# Fitting a helical minibinder to a DUF5655 protein

The target, a DUF5655 domain-containing protein from Dolichocephalovirinae, poses a problem of mixed chemistry. Its site spreads across helices, strands and loops, with aromatic and aliphatic side chains lying among acids and bases. A binder has to cover the greasy patches while accommodating the charges beside them.

Target sequence: MTQDLTTEERNAKLAEMADHWREQLKVAQARLDMTVLVGKGFICALDRDQSMAIRADGPDRYRLWPVSAHLTHLLHFTKLDAMRVAAHWNARLPDDKQDLRVSAIHYRDALKTFVEVAKSQIAWIEGGCKAA

Starting binder, 94 residues: SRERVEDFFLEIVVEISEAKNPSEREALLERARDFIKRSFKLDPVDSEILDLQFDQLEQYGRNDPRSLRRLIAFLLFSILDFLFSNGVTVPPDD

Predicted complex (target, then binder):
């Protein structure tokens, strides 16, 4: 009886986690379907893996921030502005932090990777969280 | 606060992306797991689910093609976003 309730609670929480990923996937796919922003939506993403991008917290400081379906803090750059920010950031990197170099990319390239991760996580959760 | 937890994970993601071997990445993921368990009040089912998620992350870390590091970053922040979105409590100050 107690173990049956724990199993039900576990399954309910896993379903909530899958629904969370589905909501993020829905937002990311909607942004990928938007053609109006294609020419203006640039971010300064890590060269190595595009997992993080520069978020401007003020004129003198930039921070790395995770790329996700919710790009509102990252999408303020025209292509030229993103290139200028990336050059400024890269020029200030210490010699031992060159793995943090960024490039100006269109937001769609980072979102394509996110969509793949979201789909993979939904499948993993619904498959019982087992190794592939 | 959420900002304090986010700052900790941003530091961990940077350190994982700079780590040179699977042992270093595993240690960093263990620090992240312990930090979550101290920062949130997890019942046993939530703790089991967290452990499943971190076991997946550790498998990615052990395989270490450079292309998998971005998946680790996405997964870590997805876990954080899930915990906050589902109302798992962070103890109040003092």
């Amino acid at each position: 009886m107690t173990q049956d309730l724990t199993t039900e609670e576990r399954n309910a929480k896993l379903a909530e986690m899958a629904d969370h990923w589905r909501e993020q996937l829905k937002v990311a796919q909607a942004r990928l379907d938007m053609t109006v922003l294609v020419g203006k939506g640039f971010i300064c993403a890590l060269d190595r893996d595009q997992s993080m991008a520069i978020r401007a917290d003020g004129p003198d400081r930039y921070r790395l921030w995770p790329v996700s379906a919710h790009l509102t803090h990252l999408l303020h750059f025209t292509k030229l502005d993103a290139m200028r920010v990336a050059a400024h950031w890269n020029a200030r990197l210490p010699d031992d932090k060159q793995d943090l170099r960024v490039s100006a990319i269109h937001y769609r390239d980072a979102l394509k990777t996110f969509v793949e991760v979201a789909k993979s996580q939904i499948a993993w959760i619904e498959g019982g969280c087992k190794a592939a | 606060s959420r900002e304090r937890v986010e700052d900790f994970f941003l530091e961990i993601v940077v350190e994982i992306s700079e780590a040179k071997n699977p042992s270093e990445r595993e240690a960093l993921l263990e620090r992240a797991r312990d930090f979550i368990k101290r920062s949130f009040k997890l019942d046993p089912v939530d703790s089991e689910i967290l452990d499943l998620q971190f076991d997946q992350l550790e498998q990615y870390g052990r395989n270490d093609p450079r292309s998998l590091r971005r998946l680790i970053a996405f997964l870590l922040f997805s876990i954080l976003d899930f915990l906050f979105s589902n109302g798992v409590t962070v103890p109040p100050d003092d």

All structures and changes in binding described here are computed, not measured. Each variant is made from the best design so far, called the reference, and compared with it. Mutations are always in the binder.

## 1. V45->H/Q56->Y/F74->W

V45 lies against target E9, R10 and K13, Q56 hydrogen-bonds to target Q121 and touches W124, and F74 nestles among target S51, V67, T113, F114 and V117. What happens when all three grow?

The variant is predicted to bind worse and is dropped. It has no reliable modelled placement. Crowding is plausible, but no single mutation can be blamed.

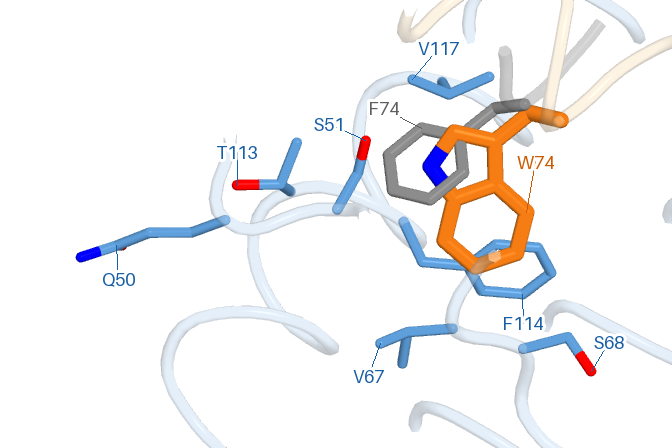
F74->W near target V67, T113, F114 and V117, with the old side chain gray, the new one orange and target residues blue. These views use one predicted model apiece and draw its polar contacts as dashes; the text follows the consensus of the predictions, so the two can differ.

## 2. E18->A/G61->A

E18, in helix 1, forms a salt bridge with target K97, while G61, in helix 3, has no steady target partner. How does alanine fare at both?

The modelled interaction gets stronger, and this variant becomes the reference. Neither alanine makes steady contact, so the interface offers no explanation. Alanine favors helices, which may help, and the salt bridge appears dispensable.

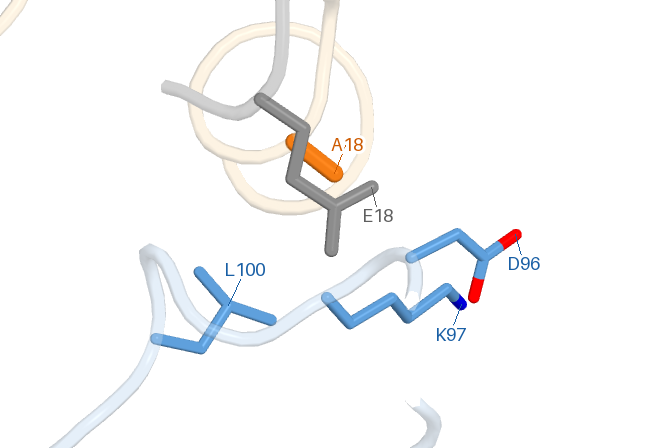
E18->A beside target D96, K97 and L100.

## 3. Q56->K

In the reference, Q56 of helix 3 rests against target W124. What does a positive charge do here?

It brings a large predicted loss, with no dependable bound arrangement, so glutamine stays. Lysine can pair well with aromatic rings, but this spot may prefer a neutral amide.

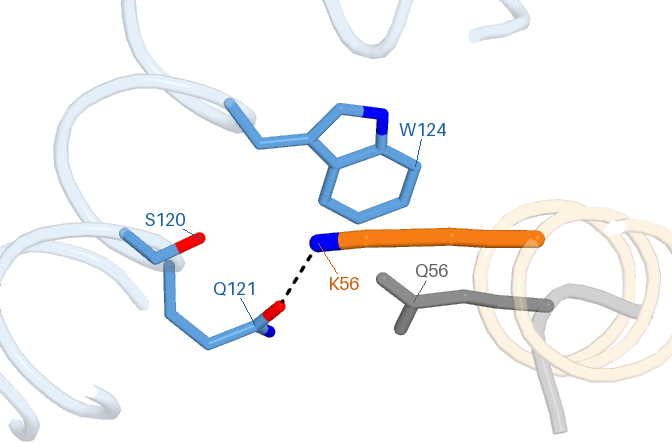
Q56->K near target S120, Q121 and W124.

## 4. S17->I/Q53->V/T89->K

S17 only grazes target D99, Q53 touches target M17, and the loop residue T89 has no steady partner. What follows from two branched hydrocarbons and a lysine?

The result is a predicted gain, and all three are carried forward. I17 reaches target L46 and L100, V53 meets target W124, and K89 stays clear. Added hydrophobic burial probably outweighs a lost contact between binder R70 and target D49, though the credit cannot be divided.

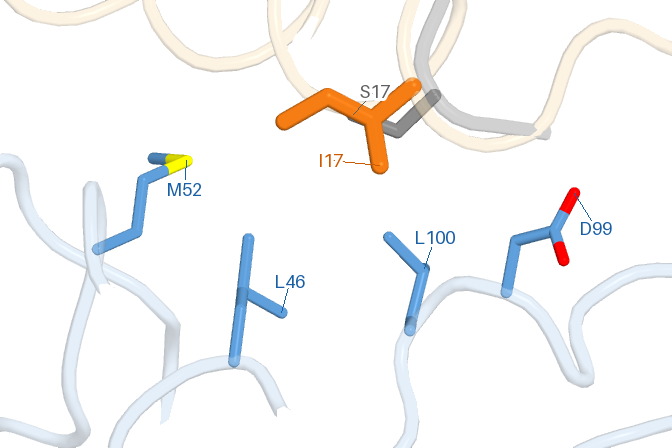
S17->I among target L46, M52, D99 and L100.

## 5. R69->L/R70->K/L71->F

In helix 4, R69 sits near target R48, forms salt bridges with D49 and D99, and hydrogen-bonds to the D99 backbone. R70 pairs with target E116, and L71 touches target V117. How does rewriting this stretch turn out?

The modelled interaction gets weaker, so the reference stands. K70 keeps the E116 bridge and touches target D49 and T113, and F71 still meets V117. L69 retains only contact with R48, making the lost polar network a likely but untested cause.

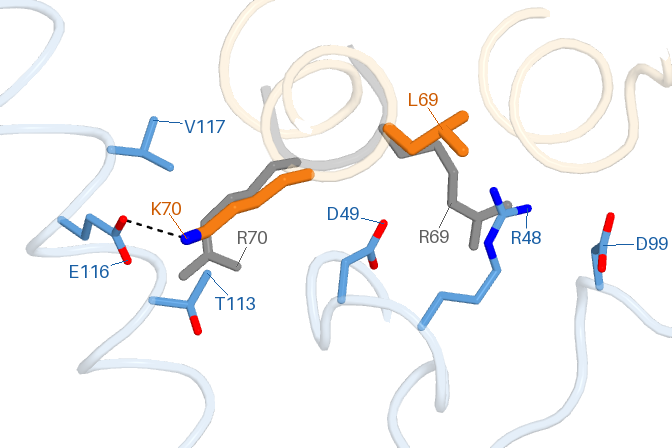
R69->L/R70->K near target R48, D49, D99 and E116.

## 6. L10->A

L10, in helix 1, leans on W65 and P66 of a target strand. What is the effect of trimming it to a methyl group?

The variant is predicted to bind far better and becomes the reference. A10 touches only W65, but binder V14 now reaches target L64, A18 reaches target L100, and F82 reaches target K13. Binder R69 loses its D99 salt bridge, and V45 its contact with target R10. The smaller side chain probably lets helix 1 settle closer.

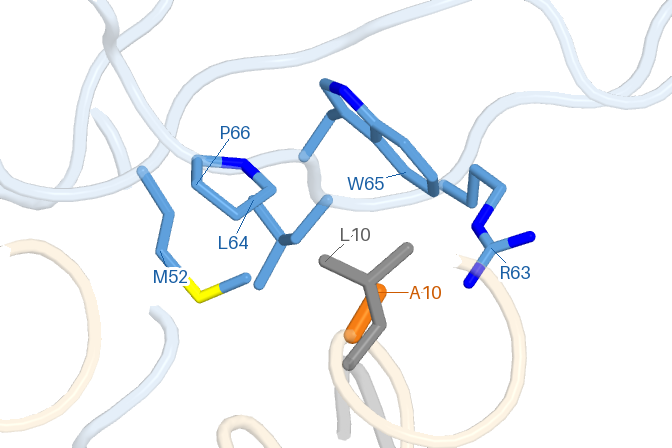
L10->A facing target R63, L64, W65 and P66.

## 7. R70->A

R70 now lies against D49 in a target loop. What does the same trimming do here?

The predicted loss is large, and arginine is kept. A70 still touches D49, so the local contact explains little. Elsewhere, binder V14 loses target M52 and L64, and A18 trades target L100 for K97. Arginine may help hold the binder in an orientation that suits helix 1.

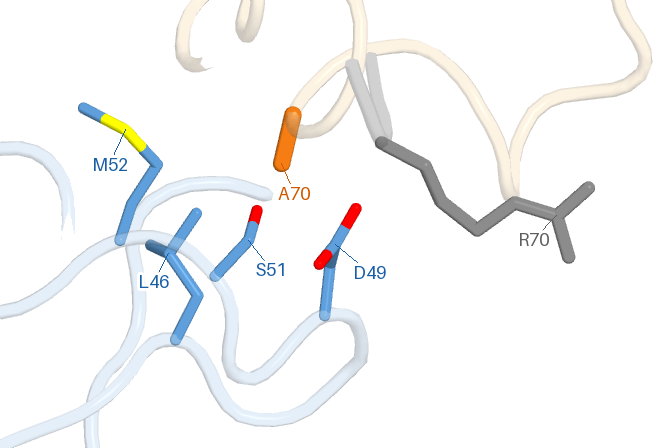
R70->A near target D49, S51 and M52.

## 8. Q59->H

Q59, in helix 3, hydrogen-bonds to the backbone of A132, the target's last residue. How does histidine compare?

Predicted binding is essentially unchanged, and the reference stays. H59 merely brushes A132, while binder I17 picks up target M52. A hydrogen bond to a probably mobile chain end may be worth little.

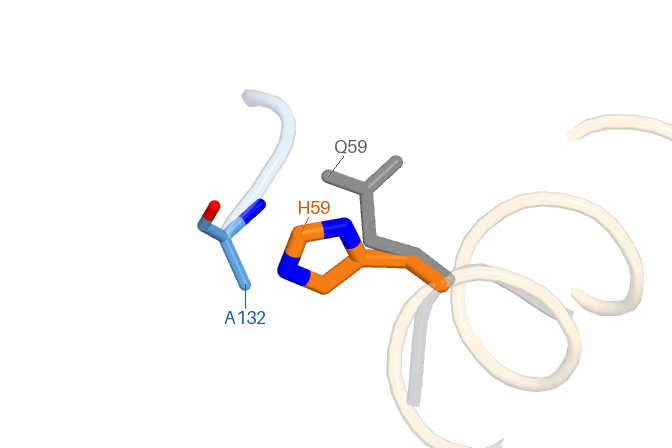
Q59->H beside target A132.

## 9. V14->E/S78->F/N86->Q

V14 touches target M52, L64 and L100. S78 meets target W21 and hydrogen-bonds to Q24, and N86 skims target E16. Where does this combination land?

The modelled interaction stays about level, and nothing is adopted. E14 keeps M52 and L64 but loses L100. F78 covers target M17, H20 and W21, binder D81 takes over the bond to Q24, and Q86 hydrogen-bonds to target K13. Gains and losses may cancel.

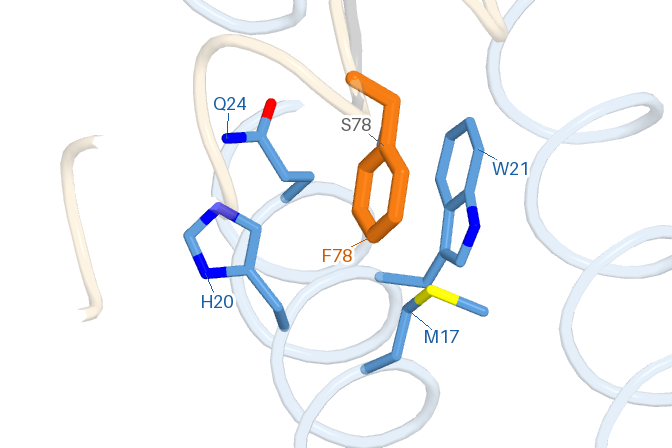
S78->F against target M17, H20, W21 and Q24.

## 10. R70->A/S78->F

R70 contacts target D49, and S78 contacts target W21 and Q24. What comes of shrinking one while enlarging the other?

The pair is predicted to bind far worse and is discarded. F78 again covers target M17, H20 and W21, and A70 touches target D49 and M52. However, binder A10 loses target W65, and V13 and V14 lose M52. This echoes R70->A alone, which points to the missing arginine.

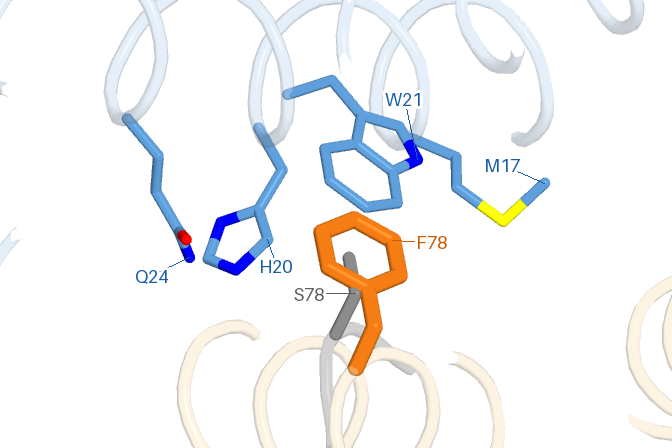
S78->F with target M17, H20, W21 and Q24.

## 11. Q59->H/N86->Q

Q59 bonds to the backbone of target A132, and N86 has only glancing contact with target E16. What do these two polar swaps yield?

There is no clear predicted change, so neither is kept. H59 has no steady partner, while Q86 reaches far enough to hydrogen-bond to target K13. Trading one peripheral hydrogen bond for another seems to matter little.

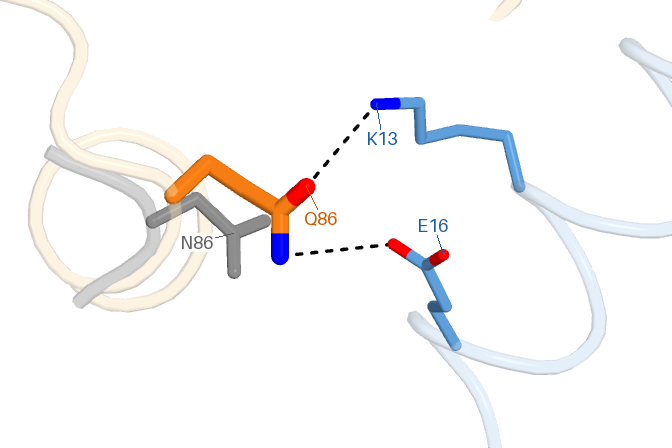
N86->Q near target K13 and E16.

## 12. A10->G/R70->E/A73->D

A10 touches target W65, R70 touches target D49, and A73, in helix 4, sits against target S51. How do a glycine and two acids fare?

The modelled interaction gets much weaker, with no trustworthy placement, and the variant is dropped. The acids could repel D49, aspartate may be costly to bury, and glycine can loosen a helix. These possibilities cannot be separated.

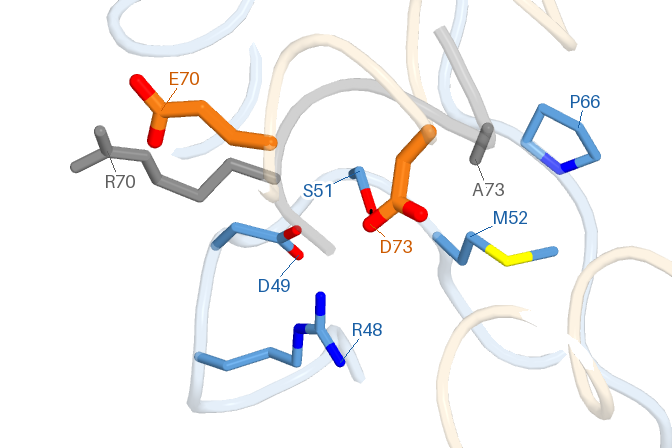
R70->E/A73->D near target R48, D49, S51 and M52.

## 13. D7->S/S78->F

D7, in helix 1, forms a salt bridge with target R63, and S78 engages target W21 and Q24. What happens when the acid goes and a ring arrives?

Predicted binding holds roughly steady, and the reference remains. S7 hydrogen-bonds to R63 and touches target W65, perhaps making up for the bridge. F78 again spreads over target M17, H20 and W21, while binder D81 gives up contact with H20 and bonds to Q24.

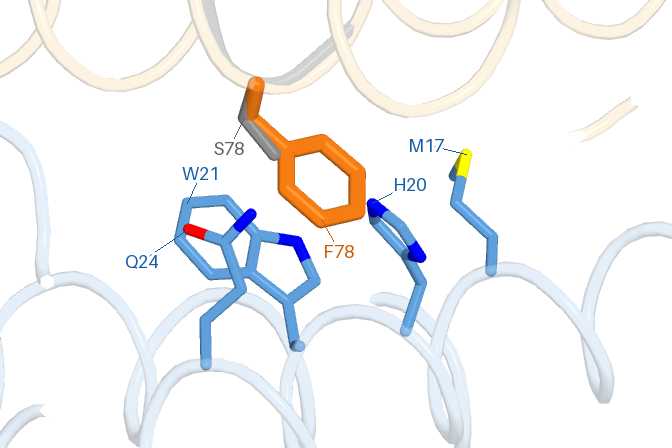
S78->F alongside target M17, H20, W21 and Q24.

## 14. A10->L/L75->N

A10 meets target W65, and L75, in helix 4, lies against target Q121. What results from restoring one leucine and making another polar?

A large predicted loss follows, and both mutations are dropped. L10 regains target P66 and N75 hydrogen-bonds to Q121, but binder E6 loses W65, V14 loses target M52, and A73 loses target S51. Leucine at position 10 is already known to fare worse in the model, so the share of N75 is unclear.

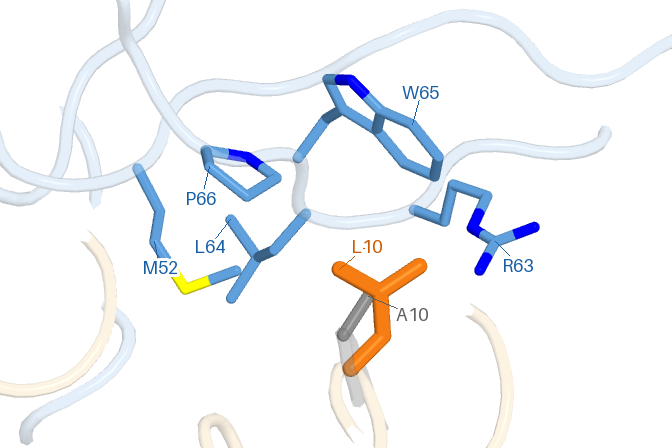
A10->L facing target M52, W65 and P66.

## 15. Q56->V

Q56 still rests on target W124. How does a short hydrophobic side chain do against this ring?

It is predicted to bind far worse, with no convincing bound arrangement, and glutamine stays. Since lysine also fares badly, the position may need both glutamine's reach and its uncharged polar tip.

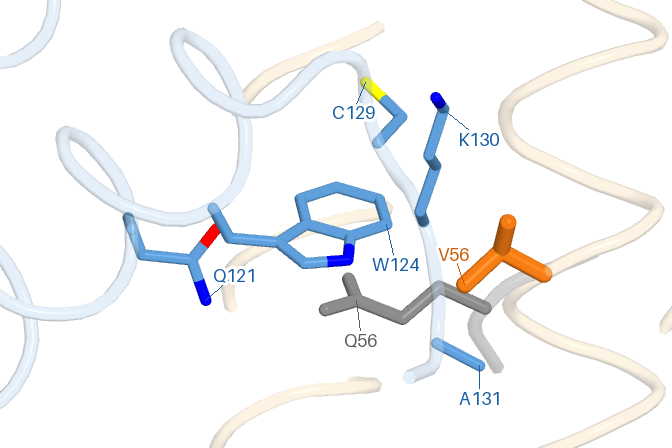
Q56->V near target Q121, W124 and C129.

## 16. A73->L

A73 sits against target S51. What does a larger hydrocarbon do there?

The modelled interaction gets much weaker, so alanine is kept. L73 meets target M52 instead, and binder V14 loses that methionine. Binder I17 and A18 lose target D99 and L100, respectively, while E6 and D7 form new salt bridges to target R55 and R61. The extra bulk probably pushes helix 1 out of position.

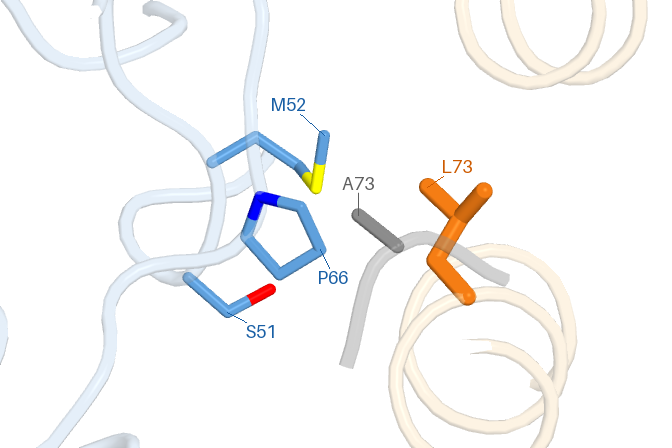
A73->L among target S51, M52 and P66.

## 17. A10->V/D46->K

A10 touches target W65, and D46, in helix 3, forms a salt bridge with target K13. What follows from modest growth plus a charge reversal?

The predicted loss is large, and the reference is unchanged. V10 touches target W65 and P66, as leucine does. K46 puts a positive charge next to K13, which also loses contact with binder F82. Bulk and repulsion may both contribute.

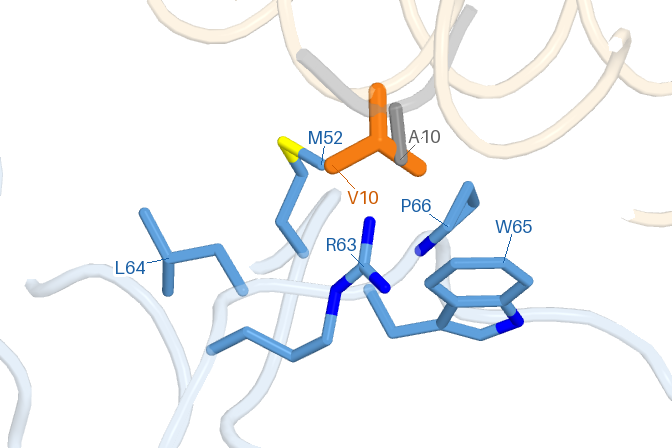
A10->V beside target R63, W65 and P66.

## What the target wants

The best design is variant 6, carrying L10->A/S17->I/E18->A/Q53->V/G61->A/T89->K. Its modelled interface is confident, and it is predicted to bind far better than the start.

Final binder: SRERVEDFFAEIVVEIIAAKNPSEREALLERARDFIKRSFKLDPVDSEILDLVFDQLEQYARNDPRSLRRLIAFLLFSILDFLFSNGVKVPPDD

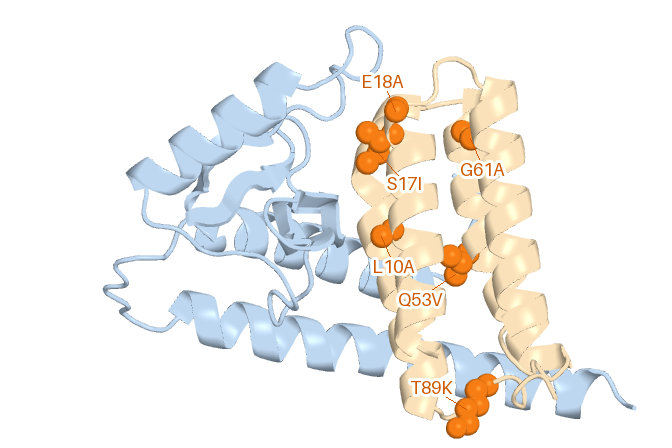
The final complex, with the target pale blue, the binder pale orange and side chains that differ from the start as orange spheres.

On binder helix 1, the predictions favor a small alanine at position 10 against target W65, with aliphatic V13, V14 and I17 covering target M52, L64 and L100. On helix 3, they favor glutamine at 56 against target W124. The best design also pairs binder D46 and E48 with target K13 and R10, and lays I49 over target L14 and M17.

On helix 4, they favor arginines at 69 and 70 by target D49 and alanine at 73 against target S51. Binder F74 fills the patch around target V67, F114 and V117, and F82 covers target M17 and H20, though neither is tested alone. Binder positions 7, 59, 78 and 86 appear more tolerant.

The predictions argue against bulk at 10 or 73, alanine at 70, and lysine or valine at 56. Less certainly, they disfavor like charges facing target K13 or D49.